User: The target is the DUF6265 domain-containing protein from Cytophagaceae. The two sequences are below.
Target: MKKQIMIMSVCLLIAGASQAQVKEFAWLVGTWKIKDKMVFERWKPARDGKALEGFSFRIKGTDTVAMEQIRFIYEGNSFHYIPDLAGDQPPVDFKLTQHNAQGFVAENPQHDFPKVIRYKLIRKENADVIEASIEGDGKVIPYHFERVK
Starting minibinder: QITLEELKDMVRKGEISKKTLAQFFGDEILADMFMDIAKESSDDDEVDNAYLRQLFARAQRRNQ

The two are predicted to dock like this:
Amino acid sequence: MKKQIMIMSVCLLIAGASQAQVKEFAWLVGTWKIKDKMVFERWKPARDGKALEGFSFRIKGTDTVAMEQIRFIYEGNSFHYIPDLAGDQPPVDFKLTQHNAQGFVAENPQHDFPKVIRYKLIRKENADVIEASIEGDGKVIPYHFERVK
Amino acid sequence: QITLEELKDMVRKGEISKKTLAQFFGDEILADMFMDIAKESSDDDEVDNAYLRQLFARAQRRNQ
């Protein structure tokens, strides 16, 4: 029991470190709205605590229209941003190539468009902002998200 | 072979049914999204245009 308890405790610490790694991006959790548009992105922790789950949607009148589901995971010694537009085709895996406490860059140079996804957190007195973009083939498409209270 | 701009034009002119659009996208929700955005969005709205491009590219890959 003594050595097995030590081994199980070490395994629990490793599992806790994996959960702590995605907690680095806890600022992403919540609901974000594109400025001047009824287009939203909502993030929540996964039930197992090892991922963040994103959900993009549009509101049209009283209707909510789902757009994409996104998984943000730590796997294979890297973070991955994995959007899935309809769920009936293989998801596209964007590997994080840069990240810090205020944002990230996720890349897949084999994808047709986009090849690069960027999020940058900007904390403001009244509301947090995410300046995001999708990029590829000489195009940069900016997204200005404001946190919904 | 239809282009993104031709499909947008057909939607705006009412020359394609929702059922036909759903067959093209293989999904009723995506077809509704495409139809709504194409009808209501300005041609210079980069966010909406990027989304329509993504939907169209997905449909082309599916219908290959």
Every structure and binding effect we discuss is a computed estimate that only experiment could confirm. In the first round, the substitution is Arg61 to Trp. Binder Arg61, on helix 4, forms a salt bridge with target Asp112. Does the change strengthen or weaken the complex?

Expert: It is predicted to weaken it, so the starting design remains the incumbent. The model gives no trustworthy placement for Trp61, so its contacts can't be read. A likely reason is charge: Trp is large and aromatic but neutral, and cannot replace Arg's ionic partnership with Asp112.

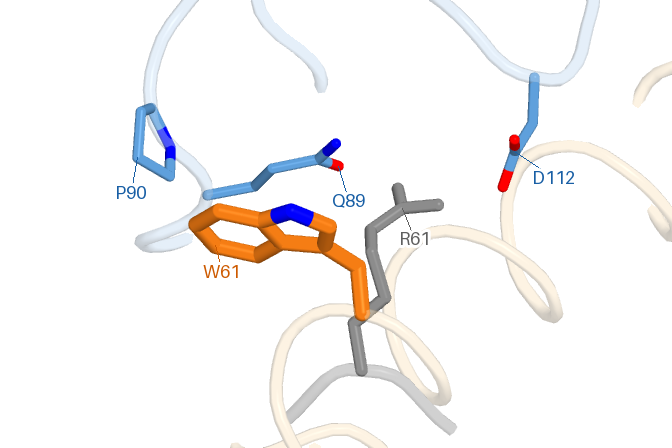
Arg61 to Trp, with the old side chain in gray, the new one in orange and target residues Gln89, Pro90 and Asp112 in blue. Each close-up shows one of several predicted models, with close polar atoms joined by dashes; the discussion ignores those that don't recur across predictions.

User: Next is Tyr51 to Met, also on helix 4. Binder Tyr51 rests against target Met67. How does this variant bind compared with the incumbent?

Expert: Its predicted binding is about the same, and the incumbent stays. Met51 still sits against Met67, probably because one greasy side chain can stand in for another there. Elsewhere the changes are mixed: binder Gln54 gains Phe113 and Pro114, while Met33 loses Val65. Binder Arg58 swaps its salt bridge with Asp88 for a hydrogen bond to the backbone of Leu85.

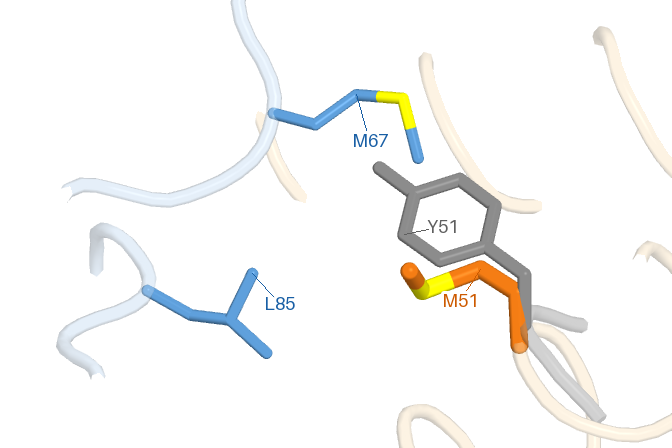
Tyr51 to Met, shown with target residues Met67 and Leu85.

User: Now Asp45 to Gly, in the loop before helix 4. Binder Asp45 forms a salt bridge with target Lys37. Would this be expected to raise or lower binding?

Expert: Lower it, and by a large margin in the predictions. The incumbent is unchanged. Gly45 has no reliably modelled position. Gly has no side chain to offer Lys37, so the lost charge pairing probably matters, and Gly's added flexibility may loosen the loop as well.

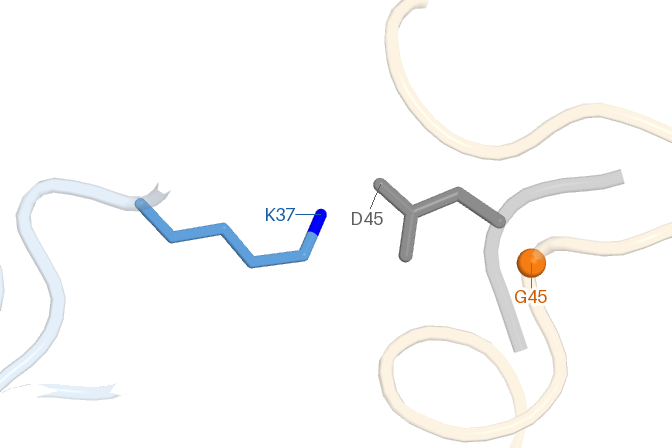
Asp45 to Gly, shown with target residue Lys37.

User: The next substitution is Arg58 to Met on helix 4. Binder Arg58 lies against target Leu85, Ala86 and Gln89 and forms a salt bridge with Asp88. Does Met confer improved recognition?

Expert: No, recognition is predicted to worsen, and the incumbent holds. The new side chain can't be placed with confidence. Met is long enough to keep some greasy contact but carries no charge, so the likely cost is the attraction to Asp88.

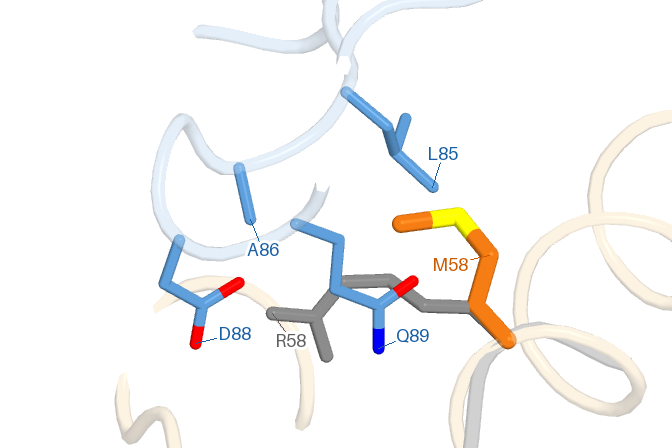
Arg58 to Met, with the variant laid onto the earlier design's pose, near target residues Leu85, Ala86, Asp88 and Gln89.

User: This round pairs two helix 4 substitutions, Leu55 to Gln and Arg58 to Gln. Binder Leu55 only grazes target Leu85, while Arg58 has the contacts you just described. True or false: the pair strengthens binding.

Expert: False; predicted binding gets much weaker, and the incumbent stays. Neither Gln has a dependable modelled position. Gln58 is polar but uncharged, so losing the pairing with Asp88 is again a plausible cost. Leu55 changes at the same time, though, so the damage can't be divided between the two.

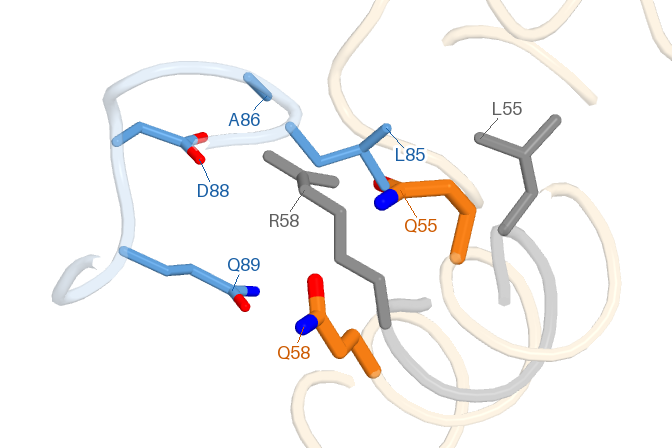
Arg58 to Gln and Leu55 to Gln, with the variant laid onto the earlier design's pose, near target residues Leu85, Ala86, Asp88 and Gln89.

User: Moving to helix 3, the substitution is Ile37 to Pro. Binder Ile37 sits against the target's own Arg58. Does this make the association less stable?

Expert: Yes, much less stable by prediction, so the incumbent is kept. The model offers no confident view of Pro37 at the interface. Pro fits poorly within a helix, so the likely problem is damage to helix 3 itself, beyond the loss of one contact.

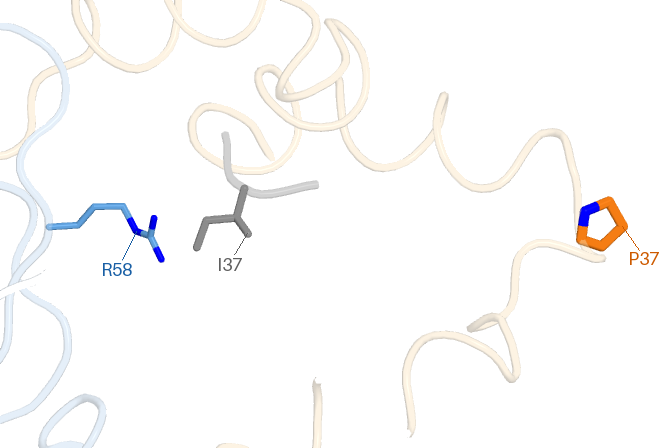
Ile37 to Pro, with the variant laid onto the earlier design's pose, near target residue Arg58.

User: Another helix 3 position: Met33 to Phe. Binder Met33 packs against target Val65. Does this strengthen or weaken the complex?

Expert: It is predicted to weaken it, and the incumbent stands. The contacts of Phe33 can't be read reliably. Phe is as greasy as the site seems to like, but it is bulky and rigid where Met is slender and flexible, so poor fit is a reasonable guess.

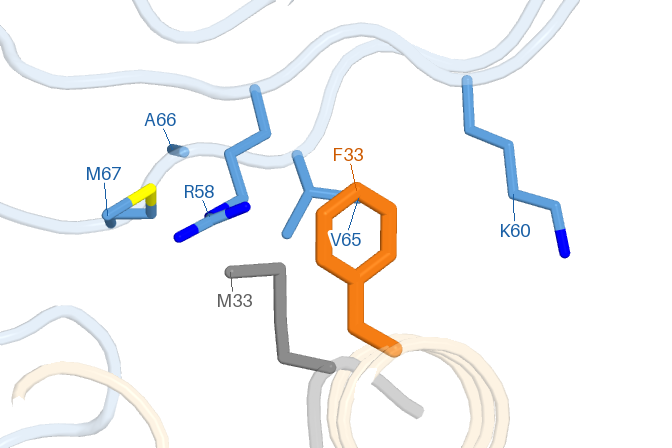
Met33 to Phe, shown with target residues Arg58, Lys60, Val65, Ala66 and Met67.

User: Then Glu40 to Asp, on helix 3. Binder Glu40 forms a salt bridge with target Lys60. How does the variant bind compared with the incumbent?

Expert: About equally well, according to the predictions, so the incumbent remains. Asp40 keeps the salt bridge with Lys60, which suggests that the negative charge matters more here than the side chain's length. Elsewhere, binder Gln54 gains contact with Pro114, and binder Arg58 loses its salt bridge with Asp88.

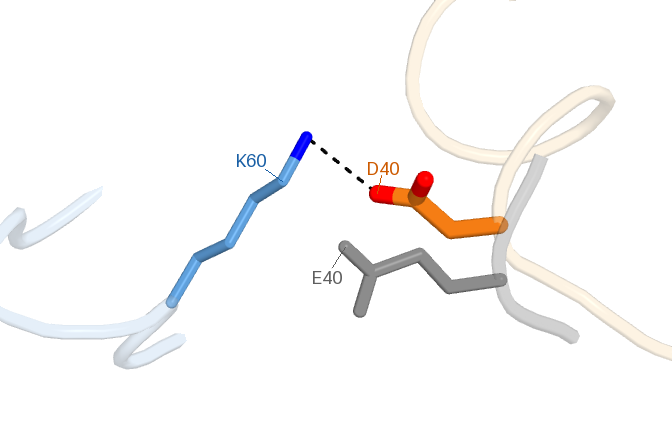
Glu40 to Asp, shown with target residue Lys60.

User: Back to position 37, this time with Ile37 to Trp. The original Ile still sits against target Arg58. Would Trp raise or lower binding?

Expert: Lower it, most likely, and the predicted drop is large. The incumbent is unchanged. Trp37 has no confident placement. Trp is far larger than Ile, so crowding is the probable fault, a different problem from the one Pro likely causes.

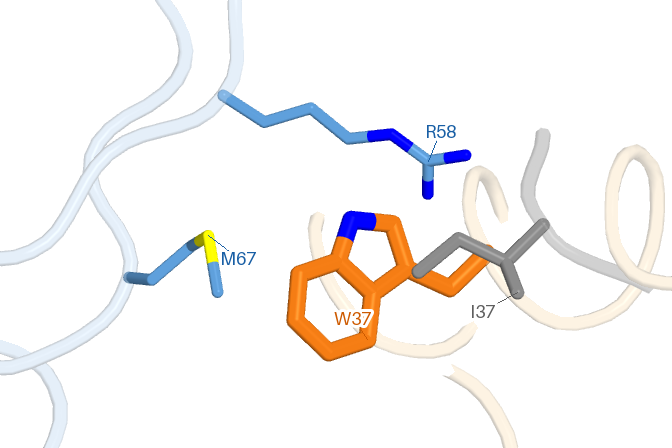
Ile37 to Trp, shown with target residues Arg58 and Met67.

User: The next substitution is Asp27 to Ser, in a loop. Binder Asp27 makes no steady contact with the target. Does the change confer improved recognition?

Expert: Yes, recognition is predicted to improve, and the Ser27 design becomes the new incumbent. Ser27 makes no steady contact either. Elsewhere, Tyr51 gains Leu85, Gln54 gains Phe113 and Pro114, and Met33 loses Val65. The Gln54 gains also appear with Tyr51 to Met, which is merely neutral, so they can't be assumed to explain the benefit. The contacts leave the cause open.

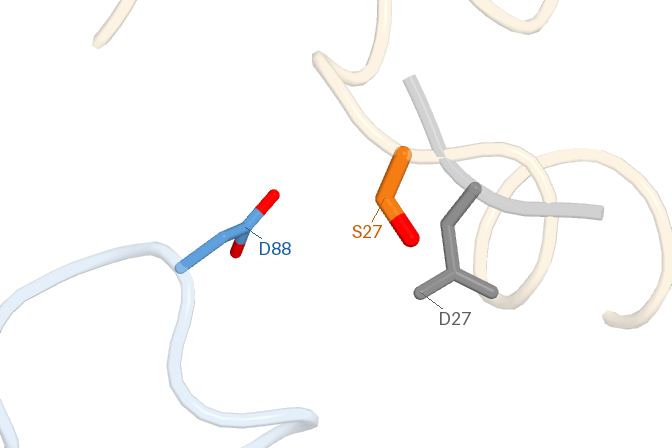
Asp27 to Ser, shown with target residue Asp88.

User: From that incumbent, two helix 4 substitutions come together: Ala50 to Val and Arg58 to His. Binder Ala50 packs against target Ile141. Arg58 now lies along Leu85 and Gln89, and its side chain hydrogen-bonds to the backbone of Leu85. True or false: the pair strengthens binding.

Expert: False; binding is predicted to get weaker, and the Ser27 design stays. Val50 shifts to target Ile34, while His58 has only a faint contact with Gln89. Gln54 loses Phe113 and Pro114, and Arg61 loses its salt bridge with Asp112. His is shorter than Arg and usually uncharged, which may explain its weak hold, but the two effects can't be separated.

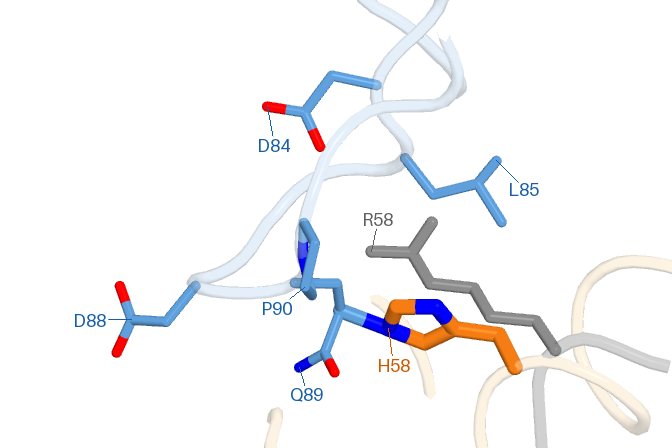
Arg58 to His, from the round that also changes Ala50, shown with target residues Asp84, Leu85, Asp88, Gln89 and Pro90.

User: Position 33 returns with Met33 to Leu. In this incumbent, binder Met33 packs against target Met67. Does Leu make the association less stable?

Expert: No, the association is predicted to become far more stable, and Leu33 is carried forward beside Ser27. Leu33 touches the same residue, Met67, so the contact list doesn't account for so large a gain. One possibility is that compact, greasy Leu suits the site better than flexible Met or bulky Phe.

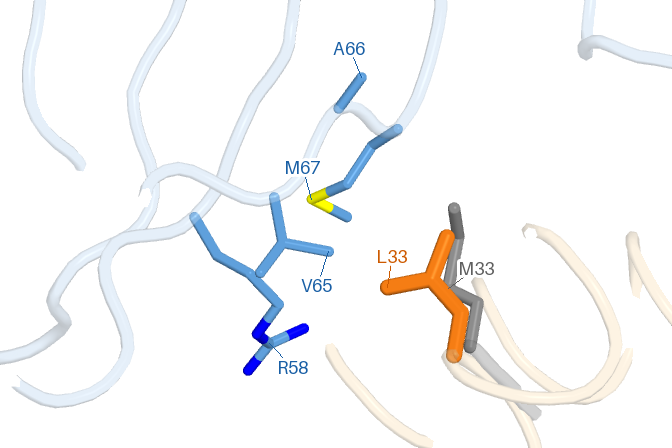
Met33 to Leu, shown with target residues Arg58, Val65, Ala66 and Met67.

User: Now Val47 to Ile, on helix 4. Binder Val47 packs against target Ile34, Lys37 and Tyr143. Does this strengthen or weaken the complex?

Expert: Neither, by prediction; the incumbent stays. Ile47 keeps all three contacts, and binder Leu55 gains one with Leu85. Ile is only slightly larger than Val and equally greasy, so a similar result is unsurprising.

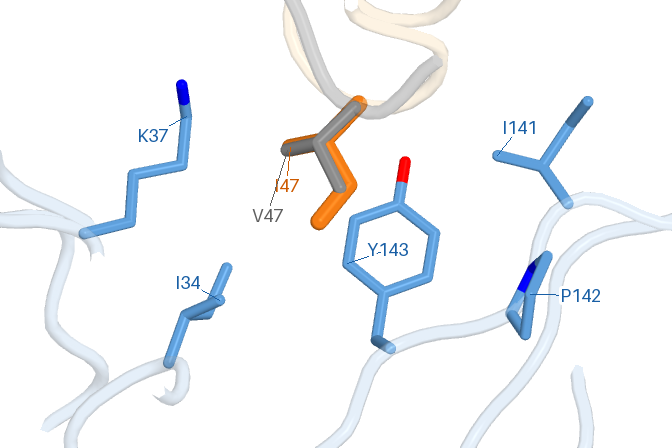
Val47 to Ile, shown with target residues Ile34, Lys37, Ile141, Pro142 and Tyr143.

User: Another helix 4 pair: Arg53 to Leu and Ala57 to Leu. Binder Arg53 packs against target Phe113 and forms a salt bridge with Asp137, but lies near the like-charged Lys139. Ala57 just brushes Asp112. How does the variant bind compared with the incumbent?

Expert: More tightly, the predictions suggest, and both Leu residues are carried forward. Leu53 packs against Phe113 and Lys139, and Leu57 now packs against Asp112. Removing Arg's repulsion from Lys139 while adding greasy surface may outweigh the lost salt bridge. Since the two arrive together, neither can claim the gain.

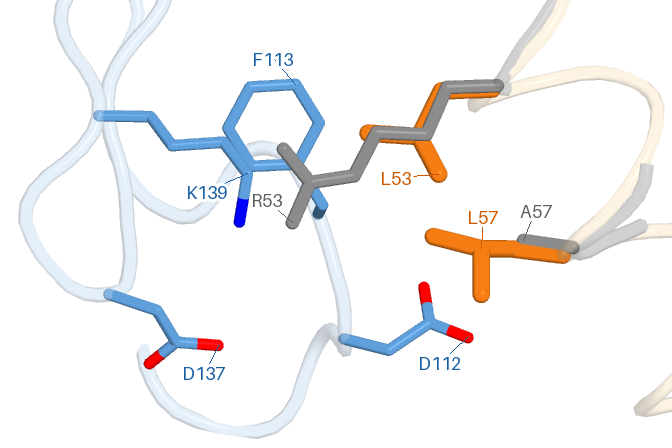
Arg53 to Leu and Ala57 to Leu, shown with target residues Asp112, Phe113, Asp137 and Lys139.

User: The next pair is Val47 to Ser and Leu57 to Glu. Binder Val47 still covers target Ile34, Lys37 and Tyr143, and Leu57 packs against Asp112. Would this raise or lower binding?

Expert: Lower it, with a large predicted loss, so the incumbent is kept. Ser47 gains a hydrogen bond to Lys37 and still touches Tyr143, but loses Ile34. Glu57 places a negative charge near the negative Asp112. Lost greasy contact and charge repulsion both plausibly contribute, in unknown shares.

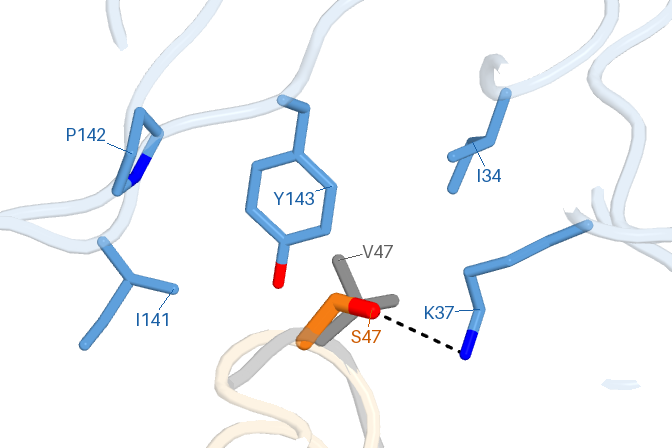
Val47 to Ser, from the round that also changes Leu57, shown with target residues Ile34, Lys37, Ile141, Pro142 and Tyr143.

User: Val47 to Ile comes up again, now with Leu53 and Leu57 in the incumbent. Val47 has the same three contacts as before. Does Ile confer improved recognition in this setting?

Expert: No; recognition is predicted to be essentially unaffected, and the incumbent keeps Val47. Ile47 again packs against Ile34, Lys37 and Tyr143. The extra bulk apparently adds little that Val doesn't already supply.

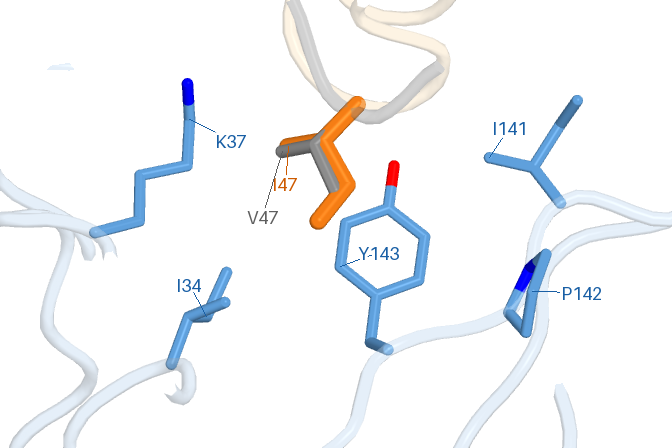
Val47 to Ile in the later incumbent, shown with target residues Ile34, Lys37, Ile141, Pro142 and Tyr143.

User: On helix 3, the substitution is Asp36 to Phe. Binder Asp36 forms a salt bridge with target Lys60. True or false: Phe strengthens binding.

Expert: False; predicted binding is essentially unchanged, and the incumbent stays. Phe36 packs against target Arg58 and Lys60. It gives up the charge pairing but gains broad greasy contact, and the two may roughly cancel.

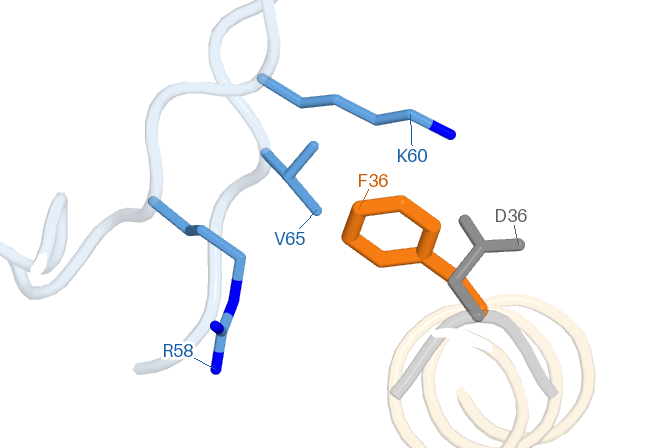
Asp36 to Phe, shown with target residues Arg58, Lys60 and Val65.

User: Which design is the overall best, and what does it carry?

Expert: It is the incumbent with four substitutions: Asp27 to Ser, Met33 to Leu, Arg53 to Leu and Ala57 to Leu. Its predicted binding is far better than the starting design's.
Final minibinder: QITLEELKDMVRKGEISKKTLAQFFGSEILADLFMDIAKESSDDDEVDNAYLLQLFLRAQRRNQ

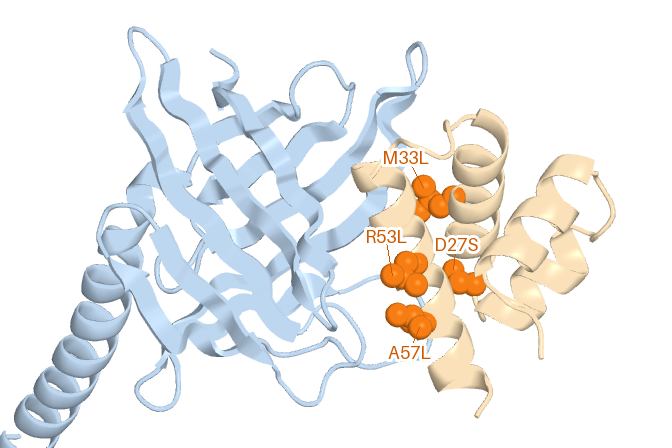
The whole final complex, with the target in pale blue, the binder in pale orange and the side chains that differ from the start as orange spheres.

User: So what does this target want from a binder?

Expert: The predictions favor greasy side chains of the right size at the centre, with matched charges around them. On helix 3, position 33 favors Leu over Met against target Met67, and Phe does worse. Position 37 favors Ile; Pro and Trp are both predicted to be very costly.

On helix 4, Val or Ile serves equally well at 47, against Ile34, Lys37 and Tyr143. Ser there looks risky, though it was only tried alongside Glu57. Position 51 accepts Tyr or Met against Met67. Leu at 53 and 57 is favored as a pair, with the individual shares unknown.

For charge, the predictions favor a negative residue at 45 facing Lys37 and at 40 facing Lys60, where Asp and Glu do equally well. Position 36 is more tolerant, since Phe matches Asp. Arg is favored at 61 near Asp112, and at 58, where it reaches Leu85 and Gln89. Met alone at 58 is predicted to be worse, and Gln and His fare badly too, though each came with a second change.

What to avoid, then, is removing those charges without compensation, putting a negative charge near Asp112, breaking helix 3, or forcing in oversized aromatics at 33 and 37. Ser27 is a reminder that a residue without steady target contact can still matter in the predictions, for reasons the contacts don't reveal.